The antibody Fv studied here covers a mixed surface on a peptidyl-prolyl cis-trans isomerase from Marispirochaeta. The surface is made of strands and loops, with aromatic and aliphatic side chains set among acidic residues and histidines. All structures and effects below are computed, not measured, and rest on how a predictive model rates the interface.

Target sequence: MKIAQDTVVFIDYILNDGDGNLLEKSDREENFAYLHGYGQLPTKLEEALEGKEAGARVQVSLSPEEGFGDRDEKQIISVPRDRFPEDEEIVNGLQVEAETDHGHQVFTIIDIQDNTVTLDGNHPYAGVDLDFDVTVAQVRAATEEELDHGHVHTGDHHH

Starting Fv: VH: QVQLVQSGAEVKKPGSSVKVSCKASGYTSTFGILHWVRQAPGQGLEWMGVIIPILGITDYNQRFKGRVTITADESTSTAYMELSSLRSEDTAVYYCARVHLILEVIDYWGQGTLVTVSS VL: DIVMTQTPLSLSVTPGQPASISCRSSRSPLKSVGNTYAHWYLQKPGQSPQLLIYKTSNQYIGVPDRFSGSGSGTDFTLKISRVEAEDVGVYYCSQLLWTLATFGQGTKLEIK

Here is the predicted structure of the unmutated complex.
């Protein structure tokens, strides 16, 4: 069976960044499964899997825009140093929560000057290239229940 | 199966330090995003901090105020949480927990490490 | 400073009956990301927490269909359509804001 809309696809994958550092991999004993055609994977990866069959190996690289997002310079803000408690040591890499016009947001401290602290509100992996190496383990049609619920049922069967 | 295997239970005196290890199974040499969470007897889950080794990021719950240090050794696929100046209220089970990057959720927890602080 | 408030803190349920747990986040939704999510865990006696529901309504692999999640904004709900004896434990709601994790106080579910 070929991967298409309304198929359940079991994959084994390795995810690296653009420098070859391992970010994540699937468990060989418990394949990762997804419902194809519903955006449960990054768009470019889902498109590359379309029409493939069990045993196929697919390698896909995602730019930051296609992955966790480009770095957005508007998410980098400066605040006065005195916004931080005097008795608290602050360092680069520390995450802080701040009230913004859009509610609470988590920021990472990226620079500390005498009177100014620079905060970064981007996703931690914003700007990171992603390299997927995927092997298709199994493809089957989704059941009516899986389509109705919008997710895969891997342990939900009678006998 | 993904395994997070933590070091064994420890009994510590007040004022000492403890260093709990968390080793990822398989052939990976890096963690994506790893959290540390503790649970005192009969209590809920308390977030302690996070490490993202590839990005050089650590962050800590301010309630611990410089007593906690989280590190990782990529060559052994092992992360460590060290808690200093131990008090009796630090008696808890300490968990490491990983983030599944595609699902964007903590999906797997280590078995937990009981640390007992008593005189 | 993000607080997750669960209601109720304790449930006693007859087997086969439904159960519902509410969770409210103090954090306002971030418009730049578009979505706010809650996750649900079960900690059975003597065990580590196990993921049940992620991103508000998605069942984790191997989780029975009787567990469902819903909600939006700051208000989230976990439902068990028919409680079974194996469902005993403490249920936690959680948010993962990038690399910051928060947990509700827990809801203890018991069979009466």
């Amino acid at each position: 069976m070929k991967i298409a809309q309304d198929t359940v696809v079991f994959i084994d994958y390795i995810l690296n960044d653009g420098d070859g550092n391992l970010l994540e991999k699937s468990d060989r004993e418990e394949n990762f499964a997804y419902l194809h055609g519903y955006g449960q994977l990054p768009t470019k990866l889902e498109e590359a899997l379309e029409g493939k069959e069990a045993g196929a190996r697919v390698q896909v690289s995602l730019s930051p825009e296609e992955g966790f997002g480009d770095r957005d310079e508007k998410q980098i803000i400066s605040v006065p140093r005195d916004r931080f408690p005097e008795d608290e040591e602050i360092v680069n890499g520390l995450q802080v929560e701040a009230e913004t016009d859009h509610g609470h947001q988590v920021f990472t401290i990226i620079d500390i000057q005498d009177n100014t602290v620079t905060l970064d509100g981007n996703h931690p992996y914003a700007g990171v290239d992603l390299d997927f190496d995927v092997t298709v383990a199994q493809v089957r049609a989704a059941t009516e229940e899986e389509l109705d619920h919008g997710h895969v049922h891997t342990g939900d069967h009678h006998h | 199966q993904v395994q997070l295997v933590q070091s064994g239970a420890e009994v510590k005196k007040p004022g000492s330090s403890v260093k709990v290890s968390c080793k990822a199974s398989g052939y990976t040499s890096t963690f994506g995003i790893l959290h540390w969470v503790r649970q005192a007897p009969g209590q809920g889950l308390e977030w302690m901090g996070v490490i993202i080794p590839i990005l050089g990021i650590t962050d800590y719950n301010q309630r611990f105020k410089g007593r906690v240090t989280i590190t990782a050794d990529e060559s052994t696929s092992t992360a460590y949480m060290e808690l200093s100046s131990l008090r009796s209220e630090d008696t808890a089970v300490y968990y490491c927990a990983r983030v599944h990057l595609i699902l964007e959720v903590i999906d797997y927890w280590g078995q937990g490490t009981l640390v007992t602080v008593s005189s | 400073d993000i607080v997750m408030t669960q209601t109720p803190l304790s449930l006693s349920v007859t087997p086969g009956q439904p159960a519902s747990i509410s969770c409210r986040s103090s954090r306002s939704p971030l418009k730049s990301v578009g979505n706010t999510y809650a996750h649900w865990y079960l900690q059975k006696p003597g065990q580590s927490p196990q993921l049940l529901i992620y991103k508000t309504s998605n069942q984790y692999i191997g989780v029975p269909d009787r567990f469902s999640g819903s909600g939006s904004g700051t208000d989230f709900t976990l439902k068990i359509s028919r409680v079974e004896a194996e469902d005993v434990g403490v249920y936690y709601c959680s948010q993962l804001l990038w690399t910051l994790a928060t947990f509700g106080q827990g809801t203890k579910l018991e069979i009466k």

Binder residues are marked HC (heavy chain) or LC (light chain) and numbered sequentially along each chain; unmarked residues belong to the target. In the starting design, CDR-H2 lies against P124 and Y125, while CDR-H3 meets Y13, L23, E24 and F32. CDR-L3 reaches Q95, V106, H123 and P124, and CDR-L2 touches the histidine-rich C-terminal region. Each step is compared with the current lead, initially this design.

The first step, HC E104D + LC L30H, is predicted to be harmless but no improvement. HC E104 only grazes F68 and H123, and the shorter aspartate makes no stable contact. LC L30 brushes H102 and H104, whereas the histidine rests against H102 and Q105 and forms a main-chain hydrogen bond with H104. CDR-H2 gains contacts with Q95 and P124, but HC I54 leaves L23, and hydrogen bonds from HC D59 to Q95 and from LC D1 to E97 disappear. Gains and losses may cancel, and the starting design remains the lead.

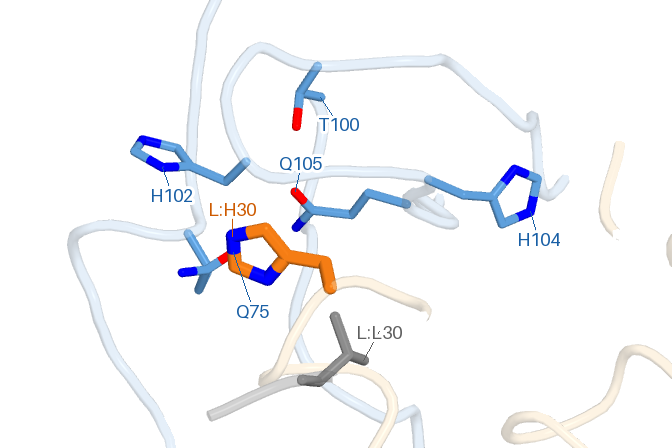
LC L30H near target H102, H104 and Q105, with the old side chain in gray, the new one in orange and target residues in blue. The close-ups each come from a single predicted structure, whose polar contacts are dashed; the description keeps to bonds found in a majority of the models.

For HC T28S + LC W98H, the predicted effect is neutral. Serine at HC 28 stays at the margin, skimming L22 as well as K25. Histidine at LC 98 keeps the tryptophan's contacts with H123 and P124 and adds N122, so a smaller ring appears able to serve here. The pose shifts, and the same HC D59 and LC D1 hydrogen bonds are lost. Neither substitution is kept.

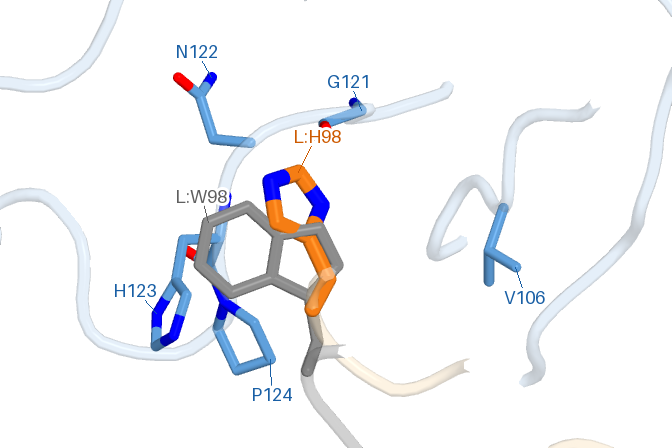
LC W98H beside target N122, H123 and P124.

With LC I61K, the Fv is expected to be a stronger binder. The isoleucine in CDR-L2 lies against T154, while the lysine forms a salt bridge with E30. A long, positively charged side chain suits this acidic loop, and the new charge pair is the likely source of the gain. The pose moves and again gives up the HC D59 and LC D1 hydrogen bonds, which suggests that they are dispensable. This variant becomes the current lead.

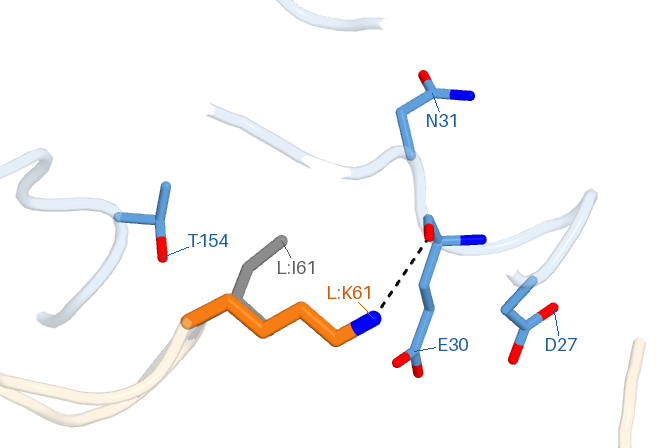
LC I61K with target D27, E30, N31 and T154.

HC L101V is predicted to be very harmful. In the lead, this CDR-H3 leucine sits against L23, E24 and Y125, and its backbone forms a hydrogen bond with E24. With valine, the model cannot place the Fv reliably, so the new contacts are unknown. A shorter side chain that branches next to the backbone plausibly fails to fill the space that leucine occupies. Leucine is retained.

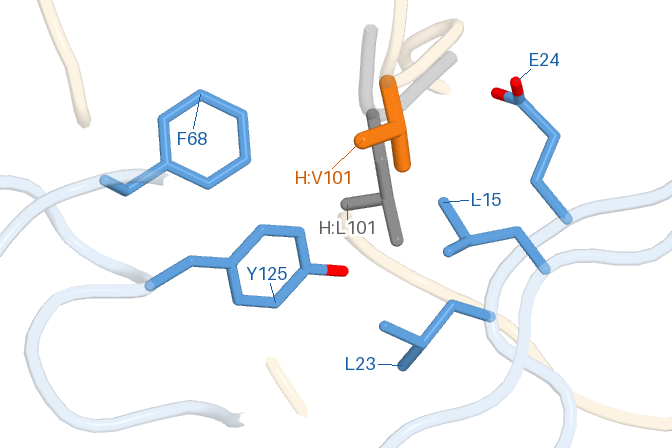
HC L101V among target L15, L23, E24, F68 and Y125.

HC F31Y + LC P29E leaves predicted binding about where it was. HC F31 has no lasting contact with the target, whereas the tyrosine leans on N21 and L22. LC 29 stays off the interface as either proline or glutamate. The pose shifts and LC S32 gains a hydrogen bond to Q75, yet these peripheral additions bring no evident benefit, and the lead is unchanged.

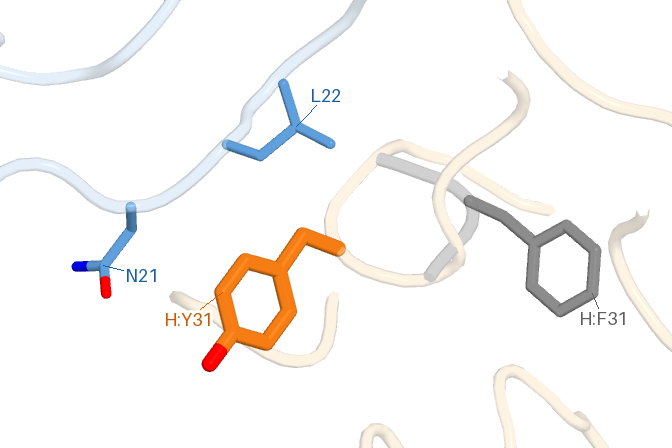
HC F31Y next to target N21 and L22.

The predicted effect of HC I54G is neutral. In the current lead the isoleucine contacts N21, and glycine gives this up. The Fv settles differently, with a new hydrogen bond from HC Q1 to E29. Either the N21 contact contributes little or the rearrangement offsets its loss. The substitution is not carried forward.

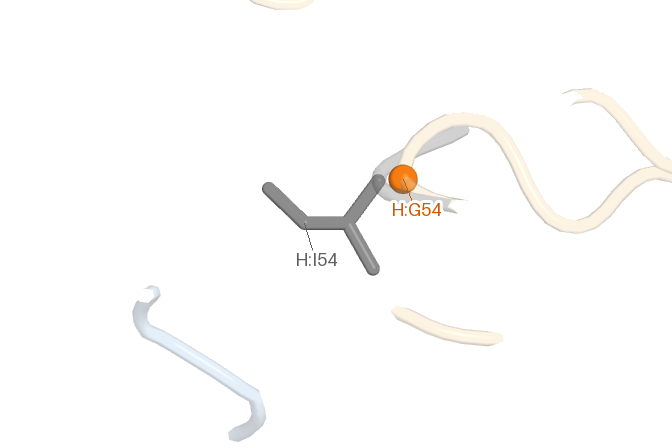
HC I54G, with no target residue close enough to be drawn.

The HC L55P + HC L103H variant is expected to be a weaker binder. HC L55 lies against P124 and Y125, which proline only just reaches, and HC I33 also loses Y125 as the pose changes. Histidine at HC 103 still contacts F32, but offers it a more polar partner than leucine. New contacts from HC Y27 to K25 and from LC W98 to V106 do not make up the difference. Poorer coverage of Y125 is a plausible cause, although the two substitutions cannot be separated. Both are discarded.

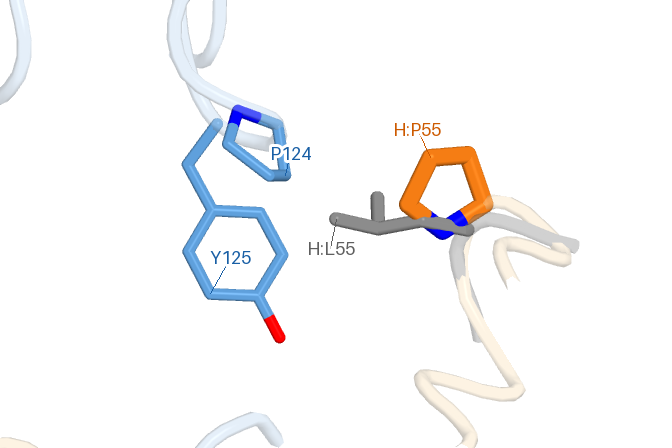
HC L55P facing target P124 and Y125.

For HC L103I + LC P29R, the predicted effect is negative. Isoleucine keeps the leucine's contact with F32, arginine at LC 29 engages the target no more steadily than proline, and HC Y27 picks up K25. These contacts do not explain the decline. Both variants that replace HC L103 fare worse, which hints at a preference for leucine, but each carries a second substitution. The lead stays as it is.

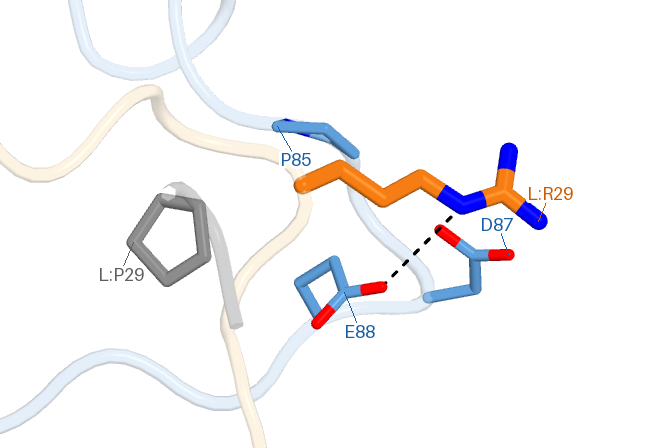
LC P29R with target P85, D87 and E88.

HC G32L is predicted to be harmful. The CDR-H1 glycine is in faint contact with L23 and Y125, whereas leucine presses against L23 and E24, and the HC G26 backbone gains a hydrogen bond to K25. Added contact is therefore no guarantee of improvement. HC L101 already occupies the same target residues, so the extra bulk may crowd it, or the loop may need glycine's flexibility. Glycine stays.

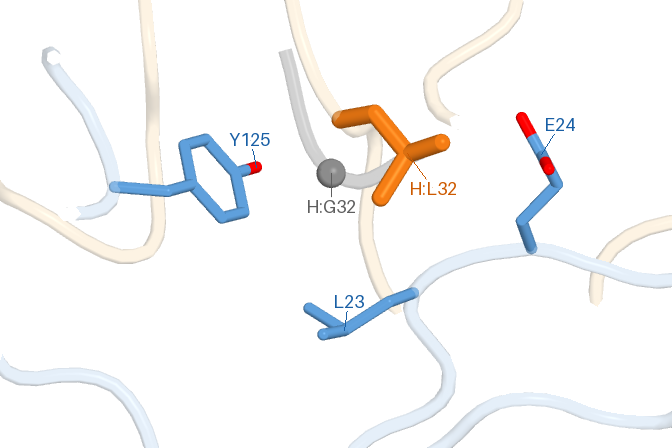
HC G32L close to target L23, E24 and Y125.

With HC L101R, the Fv is expected to be a much weaker binder. As with valine, no dependable arrangement of the complex emerges. Arginine might seem a match for E24, but it puts a long, charged side chain where leucine meets L23 and Y125. Since a smaller hydrophobic residue and a larger charged one both fare so poorly, the site seems to require leucine's shape as well as its nonpolar character. The substitution is dropped.

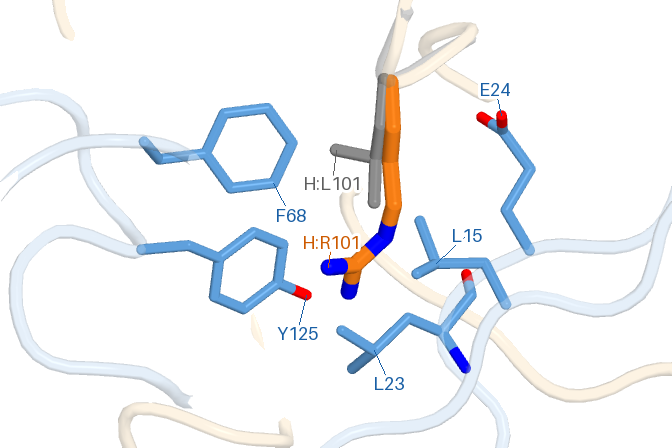
HC L101R laid onto the pose of the current lead, with target L15, L23, E24, F68 and Y125.

LC N35I is predicted to make no real difference. Neither asparagine nor isoleucine at this CDR-L1 position holds a contact with the target, so the added hydrophobic surface has no partner there. The current lead is kept.

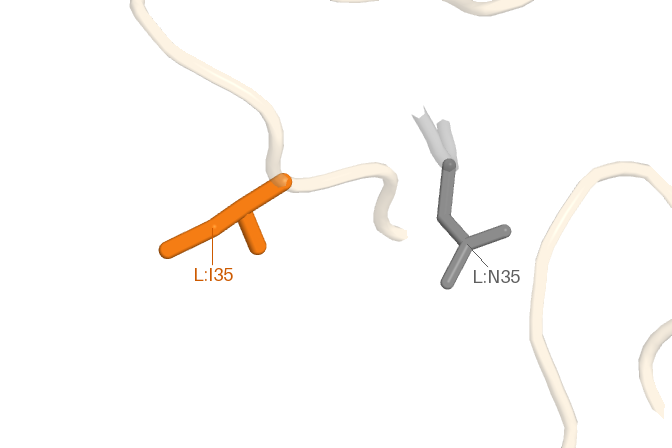
LC N35I, with no target residue near enough to show.

For HC T58Y + HC I102L, the predicted effect is strongly positive. HC T58 has no persistent contact, whereas the tyrosine lies along V91, G93 and L94 and makes main-chain hydrogen bonds with G93 and Q95, much as one strand pairs with another. Leucine at HC 102 keeps the isoleucine's contacts with Y13, F32 and F132, adds P42, and forms a backbone hydrogen bond to E24. Branching one carbon farther out may let it fit this largely aromatic pocket better.

In the shifted pose, LC L30 meets G103, and LC W98 exchanges P124 for contact with F68 and a hydrogen bond to H123. Both substitutions add nonpolar contact and backbone bonding, so neither can take the credit alone. They join LC I61K in the new lead.

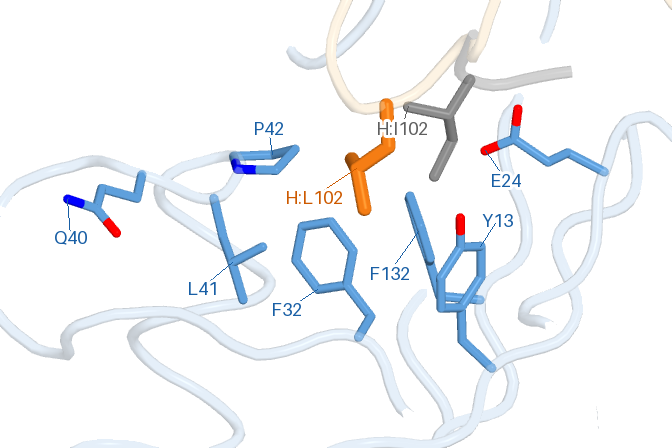
HC I102L surrounded by target Y13, E24, F32, L41, P42 and F132.

HC L55Y is predicted to be helpful. The leucine contacts P124 and Y125; the tyrosine keeps Y125, reaches L23 and forms a hydrogen bond with D17. A nonpolar ring tipped with a hydroxyl suits a hydrophobic patch bordered by a carboxylate. HC I52 and LC W98 also close in on Y125, and LC W98 regains P124. Contacts from HC I57 to T108 and from LC L30 to H102 are lost, as is a potentially repulsive approach of HC D59 to E97. Together with the proline variant, this suggests that HC 55 rewards fuller coverage of the Y125 patch. The tyrosine is carried into the lead.

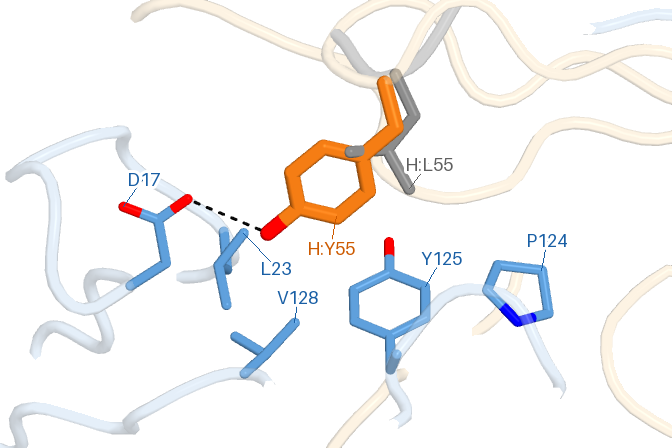
HC L55Y with target D17, L23, P124, Y125 and V128.

The HC I57V + LC T99S variant is expected to be a far weaker binder. Each substitution removes just one methyl group. HC I57 spans Q95 and P124, but valine reaches only Q95. Serine at LC 99 preserves the threonine's hydrogen bond to Q95 while losing its snug contact with that residue. LC W98 also comes away from F68 and Y125. The small deletions may loosen a closely fitted region shared by CDR-H2 and CDR-L3, though their separate shares are unknown. Neither is adopted.

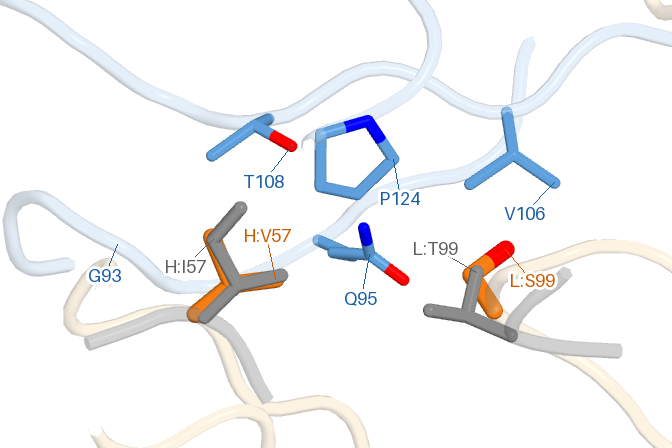
HC I57V + LC T99S near target G93, Q95, V106, T108 and P124.

The best design overall carries HC L55Y + HC T58Y + HC I102L + LC I61K. Its interface is modelled with confidence, and it is expected to be a much stronger binder than the starting Fv.

Final sequence: VH: QVQLVQSGAEVKKPGSSVKVSCKASGYTSTFGILHWVRQAPGQGLEWMGVIIPIYGIYDYNQRFKGRVTITADESTSTAYMELSSLRSEDTAVYYCARVHLLLEVIDYWGQGTLVTVSS VL: DIVMTQTPLSLSVTPGQPASISCRSSRSPLKSVGNTYAHWYLQKPGQSPQLLIYKTSNQYKGVPDRFSGSGSGTDFTLKISRVEAEDVGVYYCSQLLWTLATFGQGTKLEIK

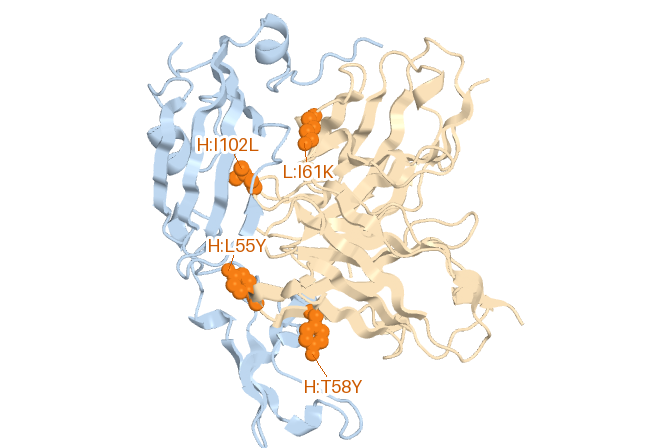
The whole final complex, with the target in pale blue, the binder in pale orange and the side chains that differ from the start as orange spheres.

For this target, the predictions favor a closely fitted nonpolar core supported by backbone hydrogen bonds to E24, G93 and Q95. The clearest requirement is leucine at HC 101, against L23 and Y125. Single substitutions also support tyrosine at HC 55, which links that patch to D17, and lysine at LC 61, opposite E30. Paired substitutions support leucine at HC 102 in the Y13, F32 and F132 pocket together with tyrosine at HC 58 along V91, G93 and L94. They also argue for keeping HC L103 on F32, and HC I57 and LC T99 around Q95.

The predictions disfavor shortening or charging HC 101, adding bulk at HC G32, and trimming the side chains that cover Q95, P124 and Y125. The changes tried at peripheral positions such as HC 28, HC 31, HC 54, LC 30 and LC 35 offer little predicted benefit, even where they add contacts.